Designing a small binder for a bacterial diphosphokinase

The surface our binder covers spans two helices, the edge of a sheet and nearby loops, mixing nonpolar side chains with polar and acidic ones. It belongs to 2-amino-4-hydroxy-6-hydroxymethyldihydropteridine diphosphokinase from Thermoclostridium stercorarium. All structures and binding effects here are a prediction model's informed guesses, not measurements.

Target: MDDIILSLGSNIGDREKNLKTALYHIIQNPCISLVAVSNIYNTEPVGYVDQGPFLNLCVSIQTTLNPYELLSSLQNIERLMQRERNIRWGPRNIDIDIIFYRDEVINEENLIIPHPRYKERNFVIIPLLDICEKALIPKFKSMIRQEGRVELYRKFNLNELLEEVKIIQNSKIFL

Starting binder, 70 residues: MAELSEELQNQLEVLLELYRIAVKRSGENAEQGRRYRILLIRVMMKILKREGGLSEEEAEEVVERYLRRI

Predicted complex (target, then binder):
Amino acid sequence: MDDIILSLGSNIGDREKNLKTALYHIIQNPCISLVAVSNIYNTEPVGYVDQGPFLNLCVSIQTTLNPYELLSSLQNIERLMQRERNIRWGPRNIDIDIIFYRDEVINEENLIIPHPRYKERNFVIIPLLDICEKALIPKFKSMIRQEGRVELYRKFNLNELLEEVKIIQNSKIFL
Amino acid sequence: MAELSEELQNQLEVLLELYRIAVKRSGENAEQGRRYRILLIRVMMKILKREGGLSEEEAEEVVERYLRRI
């Protein structure tokens, strides 16, 4: 696989705004560029059900960052967005996970690629089908589980992302 | 020159506009501008070859046309 795939999720606050704001921060890194973005899906949490429903999407990127530098950059975005909420010590409003980094296989204490549980997660697999290479669609479809309900929430694409980026940029005039 | 579908043309136009926004946001930082430009080229090449079915040479010609706009 030649793709670098991220999975984004939010289950707190304005979930859709959180996803779009995270994508905005990702593309503001001069070492990262977007290739494709999936639709947005409403999903049930896997495992215990004492969390609210998520909104999830996947995005494909190109980057000059190595996997560890990419991880650090994405973690900085998660922390930045927590601060923008003005709620210190609260739960994160955004989760950003690296699912694949091309053909890399990494099994380290703080970084495992491919993501160790992606095959168990319909909320990763189903958005991934929107943006993956066509030859890989049958493989990923075969991983879809009966558990972990995922429903289309909103059609989304690069055109809609562009319009959201313009809105966010205008609202942050003094950054 | 290969003929591009309307969908592919729209995708390239969006990528170019996202690039312009990112460069403007970076201010006059020439090094960051160069990094954004390199990545834009890589993304356009990838999309043209994978989605458009273009050869390496055909994709390069299209990318050069888009880059002249910036």
């Amino acid at each position: 696989m030649d793709d670098i795939i991220l999975s984004l999720g939010s289950n707190i606050g304005d979930r859709e705004k959180n996803l779009k704001t995270a994508l905005y921060h990702i593309i503001q890194n001069p070492c990262i560029s977007l290739v494709a973005v999936s639709n947005i899906y409403n999903t049930e949490p896997v495992g215990y059900v004492d969390q609210g429903p998520f909104l999830n999407l996947c995005v494909s990127i190109q980057t000059t960052l190595n996997p560890y530098e990419l991880l650090s950059s994405l973690q900085n975005i998660e922390r930045l967005m927590q601060r923008e909420r003005n709620i210190r010590w609260g739960p994160r409003n955004i989760d950003i996970d690296i699912i694949f980094y091309r053909d890399e296989v990494i099994n380290e204490e703080n970084l495992i690629i491919p993501h160790p549980r992606y095959k168990e997660r319909n909320f990763v697999i189903i958005p991934l089908l929107d943006i993956c290479e066509k030859a890989l669609i049958p493989k990923f479809k075969s991983m879809i589980r009966q558990e972990g309900r995922v429903e289309l929430y909103r059609k989304f694409n690069l055109n809609e992302l562009l319009e959201e980026v313009k809105i966010i940029q205008n609202s942050k005039i003094f950054l | 020159m290969a003929e591009l579908s309307e969908e592919l043309q729209n995708q390239l136009e969006v990528l170019l506009e996202l690039y312009r926004i990112a460069v403007k946001r970076s201010g006059e930082n020439a090094e960051q501008g160069r990094r954004y430009r390199i990545l834009l080229i890589r993304v356009m090449m990838k999309i043209l070859k994978r989605e458009g079915g273009l050869s390496e040479e055909e994709a390069e010609e299209v990318v050069e046309r888009y880059l002249r706009r910036i």

Every mutation is in the binder. Each design is made from, and compared with, the best one so far, called the parent.

Problem. Assume tyrosine in place of Arg25 and alanine in place of Arg50. Is binding predicted to drop?

Solution. Yes, it is predicted to drop sharply, and no reliable complex emerges. In the parent, Arg25 on the first helix hydrogen-bonds to target Tyr24, while Arg50 on the second forms salt bridges with target Asp3 and Glu133. Alanine cannot pair with acids and tyrosine lacks arginine's flexibility, so either could be responsible.

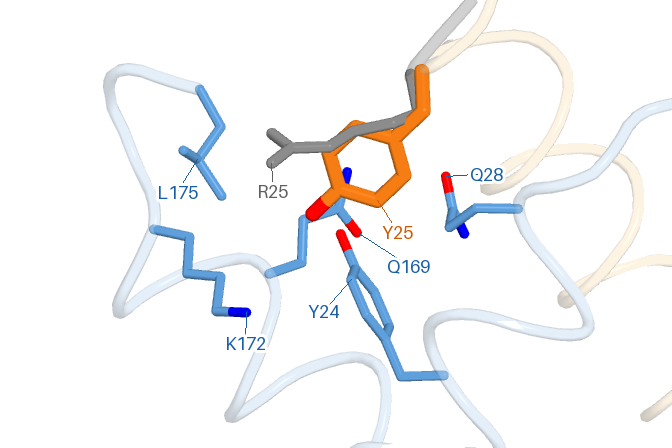
Tyrosine in place of Arg25, laid onto the parent's pose near target Tyr24 and Gln28, with the old side chain gray, the new orange and target residues blue. These views use one predicted model apiece and draw its polar contacts as dashes; only those that persist from model to model count as bonds in the text.

Problem. Before we order glutamine in place of Val14 and histidine in place of Tyr36, are they expected to hurt binding?

Solution. Yes, predicted binding suffers badly, with no dependable pose. The parent's Val14, on the first helix, rests against target Leu158, Asn159 and Leu162, a largely greasy patch that probably disfavors glutamine. On the second helix, Tyr36 hydrogen-bonds to the backbone of target Gln28, which the shorter histidine may not reach.

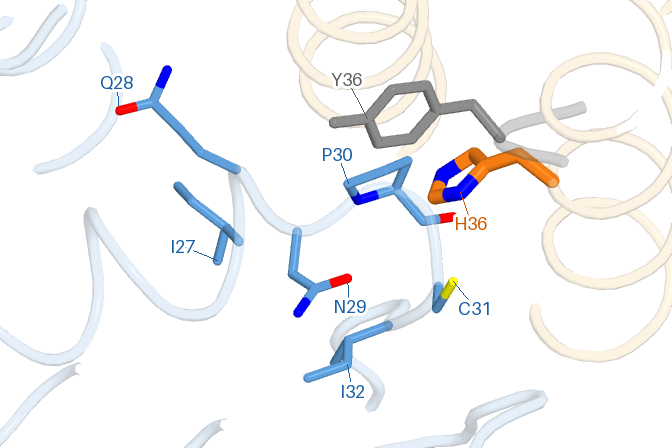
Histidine in place of Tyr36, near target Gln28, Asn29 and Pro30.

Problem. Would valine in place of Leu18 and glycine in place of Arg25 make a stronger or a weaker candidate?

Solution. Much weaker, the prediction suggests, and its placement is uncertain. Leu18 on the first helix covers target Leu162 and Val165, and valine may be too short to do so. Glycine removes the side chain that bonds to target Tyr24 and may also loosen the helix.

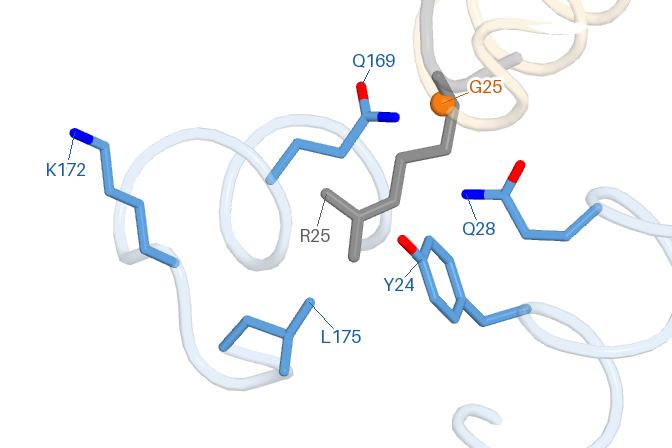
Glycine in place of Arg25, near target Tyr24 and Gln28.

Problem. Assume isoleucine in place of Leu15, glutamine in place of Arg25, isoleucine in place of Tyr36 and phenylalanine in place of Arg42. Is binding predicted to drop?

Solution. Yes, steeply, again without a trustworthy pose. In the parent, Leu15 on the first helix only grazes target Leu34 and Leu158, as Arg42 on the second does target Thr64. Disturbing the hydrogen bonds of Arg25 and Tyr36 seems a likelier cause, though nothing isolates it.

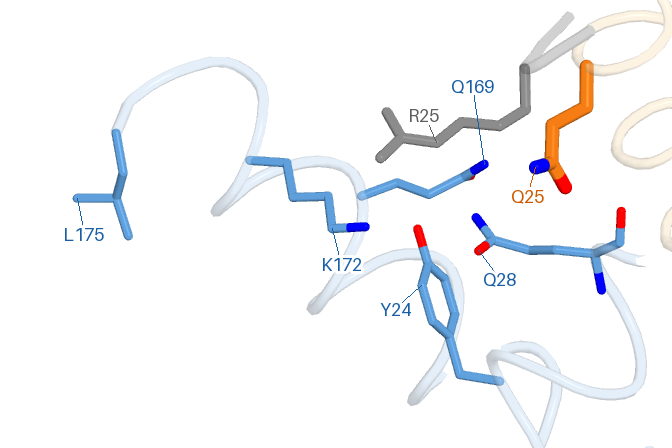
Glutamine in place of Arg25, near target Tyr24 and Gln28.

Problem. Before leucine in place of Ile21 and valine in place of Ile47 go on the order sheet, are they expected to hurt?

Solution. No, they help predicted binding greatly. On the first helix, Ile21 touches target Val165, whereas Leu21 lies against target Gln169 and hydrogen-bonds to it through the backbone. Binder Arg25 trades its bond to target Tyr24 for bonds to Gln169 and the Ile27 backbone. Val47, on the second helix, largely withdraws from target Val35. Leucine, which suits helices well, may therefore supply the gain, but the two are not tested apart. Both enter the new parent.

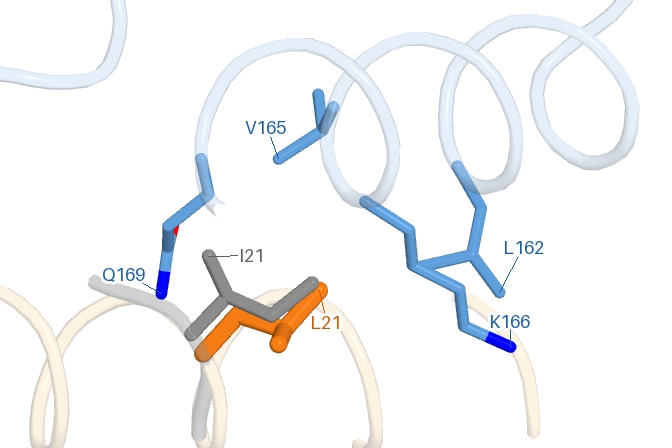
Leucine in place of Ile21, near target Val165, Lys166 and Gln169.

Problem. Would tryptophan in place of Leu18 and glutamate in place of Arg35 give a stronger or a weaker candidate?

Solution. Far weaker, by prediction, with no convincing docking. Tryptophan may be too bulky for the space Leu18 fills against target Leu162. Arg35, on the second helix, leans on target Pro30, and glutamate both shortens that side chain and reverses its charge.

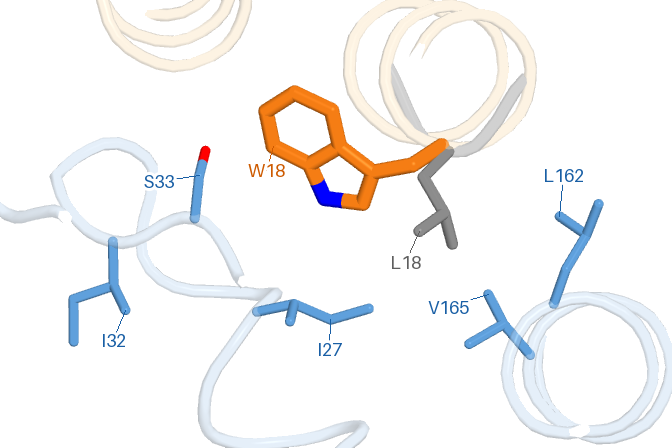
Tryptophan in place of Leu18, laid onto the parent's pose near target Ile27, Leu162 and Val165.

Problem. Assume histidine in place of Gln32 and glutamate in place of Lys46. Is binding predicted to drop?

Solution. Yes, a large drop is predicted. Both sit on the second helix, where His32 preserves the contact with target Pro30. Lys46, however, forms salt bridges with target Asp2 and Asp3. Glutamate loses these and brings negative charge beside Asp3, a likely penalty that its new hydrogen bond to target Gln62 seems not to repay.

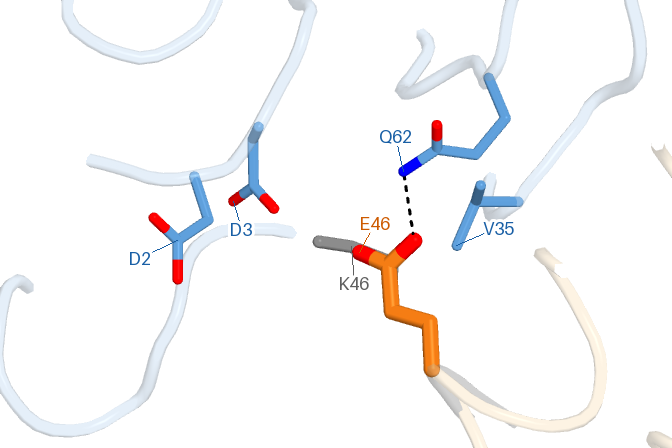
Glutamate in place of Lys46, near target Asp2, Asp3 and Gln62.

Problem. Before ordering lysine in place of Ala22, asparagine in place of Ser26, glutamine in place of Arg42 and serine in place of Val43, should we expect harm to binding?

Solution. No, predicted binding improves. On the first helix, Ala22 has no lasting contact, but Lys22 reaches the backbone of target Ile27, Asn29 and Ile32, where carbonyl oxygens suit its amino group. Asn26 only brushes the target. On the second helix, Ser43 exchanges valine's packing on target Val35 and Gln62 for hydrogen bonds to Ser33 and the Leu34 backbone, and Gln42 meets target Gln62. Binder Leu15 and Leu18 gain packing, although Arg25 loses its recently gained bonds. The new polar contacts plausibly help, but credit belongs to the set, and all four enter the parent.

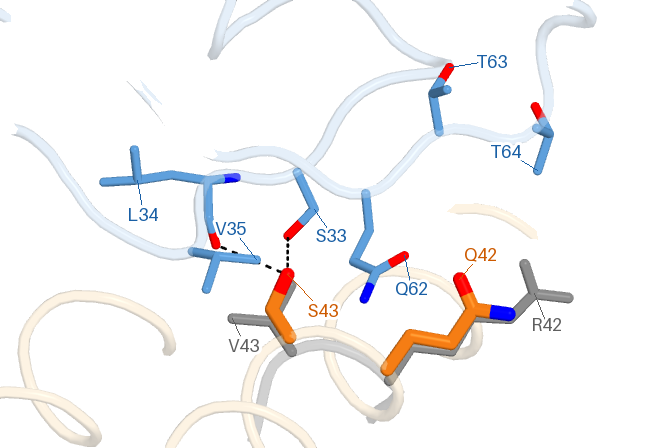
Serine in place of Val43 and glutamine in place of Arg42, near target Ser33, Leu34 and Gln62.

Problem. Would phenylalanine in place of Lys22, serine in place of Asn26, proline in place of Ala30 and arginine in place of Gln42 make a stronger or a weaker candidate?

Solution. Much weaker, the model suggests. Phe22 nestles against target Tyr24, Ile27, Gln28 and Val165 but cannot make lysine's hydrogen bonds, which may be the main cost. Ser26 and Pro30 make no lasting contact, though proline could disturb the second helix. Arg42 still touches target Gln62 but approaches the like-charged target Arg102.

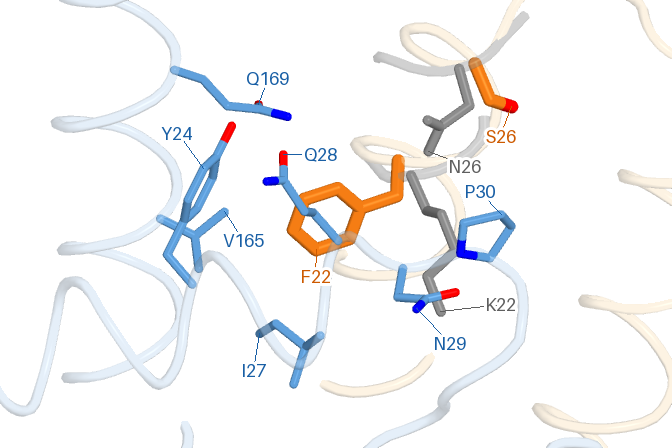
Phenylalanine in place of Lys22 and serine in place of Asn26, near target Ile27, Gln28 and Asn29.

Problem. Assume threonine in place of Gln32 and arginine in place of Gln42. Is binding predicted to drop?

Solution. No, it is predicted to rise, and the contacts do not explain why. Neither residue at position 32 holds the target steadily, and Arg42 keeps glutamine's contact with target Gln62 while nearing Arg102. Arg42 alone is thus unlikely to explain the previous design's loss. Both mutations enter the parent.

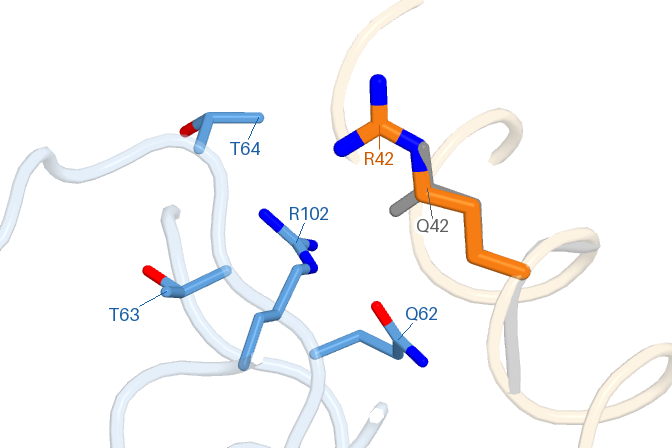
Arginine in place of Gln42, near target Gln62 and Arg102.

Problem. Before we order leucine in place of Glu28 and threonine in place of Ile41, are they expected to hurt?

Solution. No, they are predicted to be essentially neutral. Position 28 is in the connecting loop and position 41 on the second helix, and neither engages the target before or after. The parent stays.

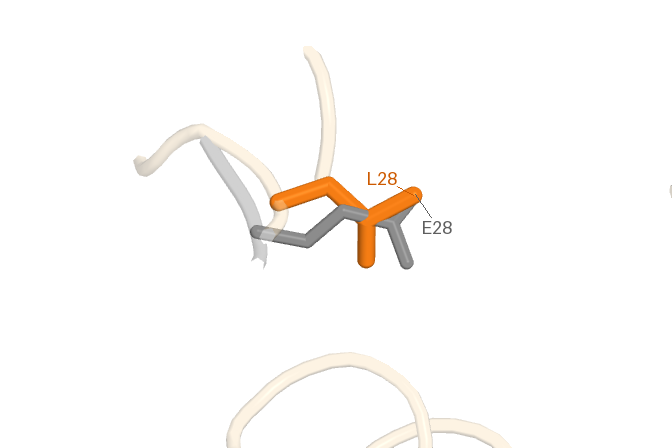
Leucine in place of Glu28, with no target residue close enough to draw.

Problem. Would asparagine in place of Arg25 and asparagine in place of Leu39 give a stronger or a weaker candidate?

Solution. Weaker, by prediction. Asn25 keeps the parent's hydrogen bond to target Tyr24 and adds one to Gln28. Leu39, on the second helix, spreads across target Cys31 to Ser33 and Gln62 to Thr64, while Asn39 covers less but bonds to the Cys31 and Thr64 backbone. Binder Leu15 and Leu18 also lose packing on target Leu34. The added hydrogen bonds apparently cannot replace the lost nonpolar contact.

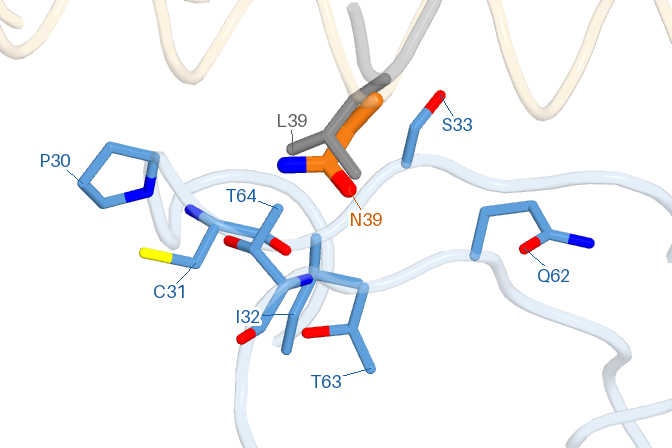
Asparagine in place of Leu39, near target Cys31, Thr63 and Thr64.

Problem. Assume isoleucine in place of Leu15, tyrosine in place of Glu17, glutamate in place of Lys24 and methionine in place of Leu40. Is binding predicted to drop?

Solution. Yes, it is predicted to fall a long way. On the first helix, Ile15 only skims target Leu34, where leucine sits snugly, and Tyr17 adds target Lys166 to its contact with Leu162. Glu24 and Met40 lose faint contacts with target Gln169 and Ser33. Binder Asn10 and Val14 also let go of target Asn159, and Leu18 of Leu162, suggesting a poorly seated first helix.

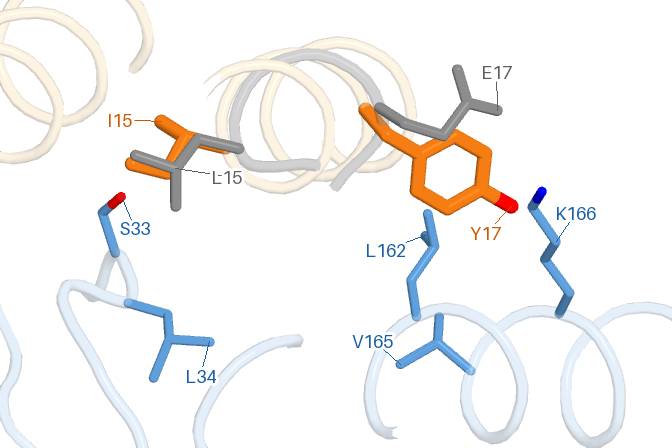
Tyrosine in place of Glu17 and isoleucine in place of Leu15, near target Leu34, Leu162 and Lys166.

Problem. Before methionine in place of Val14 and glycine in place of Leu39 go on the order sheet, are they expected to hurt?

Solution. Yes, predicted binding suffers heavily. Met14 retains target Leu158 and Asn159 but misses Leu162. Gly39 gives up leucine's broad packing for a backbone hydrogen bond to target Ser33, and binder Leu15 leaves target Leu34. As with asparagine, lost coverage at position 39 is a plausible cause.

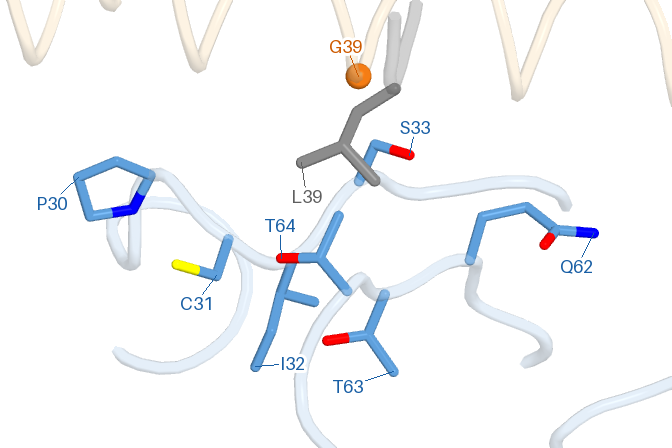
Glycine in place of Leu39, near target Cys31, Ser33 and Gln62.

Problem. Would arginine in place of Leu15 and tyrosine in place of Glu17 make a stronger or a weaker candidate?

Solution. Far weaker, it seems, with no reliable pose predicted. Arginine would put a charge where Leu15 meets the nonpolar target Leu34. Tyr17, replacing a glutamate that lies against target Leu162, appears in both poor designs that alter position 17, so it may share the blame.

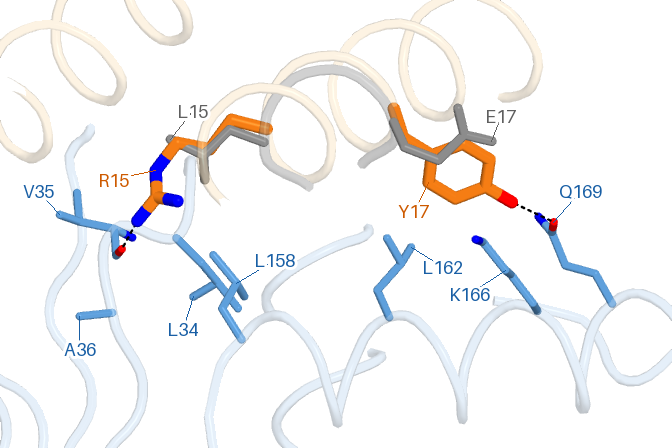
Arginine in place of Leu15 and tyrosine in place of Glu17, near target Leu34, Leu162 and Lys166.

The best design carries Leu21, Lys22, Asn26, Thr32, Ser43 and Val47, with Arg42 restored. It is predicted to bind far better than the start, through a confidently modelled interface.

Final binder: MAELSEELQNQLEVLLELYRLKVKRNGENAETGRRYRILLIRSMMKVLKREGGLSEEEAEEVVERYLRRI

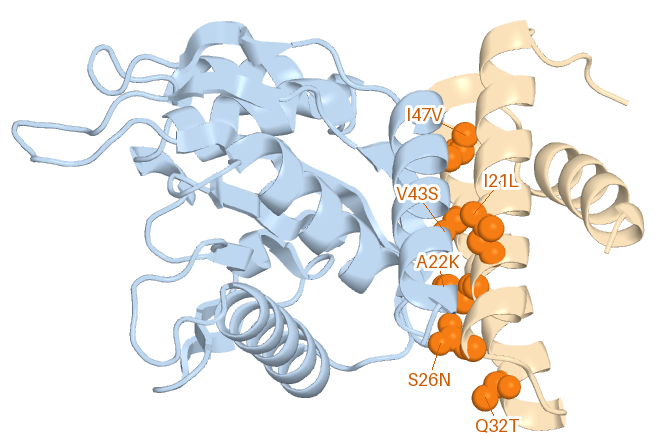
The whole final complex, with the target pale blue, the binder pale orange and side chains that differ from the start as orange spheres.

Since mutations always come in groups, preferences at single positions are inferences. On the first helix, the predictions favor moderately sized nonpolar side chains: Val14, Leu15 and Leu18 against target Leu34, Leu158 and Leu162, and Leu21 beside target Lys166 and Gln169. They also favor long donors, with Lys22 reaching the backbone of target Ile27, Asn29 and Ile32, and Arg25 reaching target Tyr24.

On the second helix, they favor Tyr36 against target Pro30, Leu39 across the Cys31 and Gln62 stretches, a small hydroxyl at position 43 for target Ser33 and Leu34, and positive Lys46 and Arg50 facing target Asp2, Asp3 and Glu133. They disfavor an acid at position 46, shrinking Leu39, losing Lys22 or Arg25, and bulky, polar or charged replacements at positions 14, 15 and 18.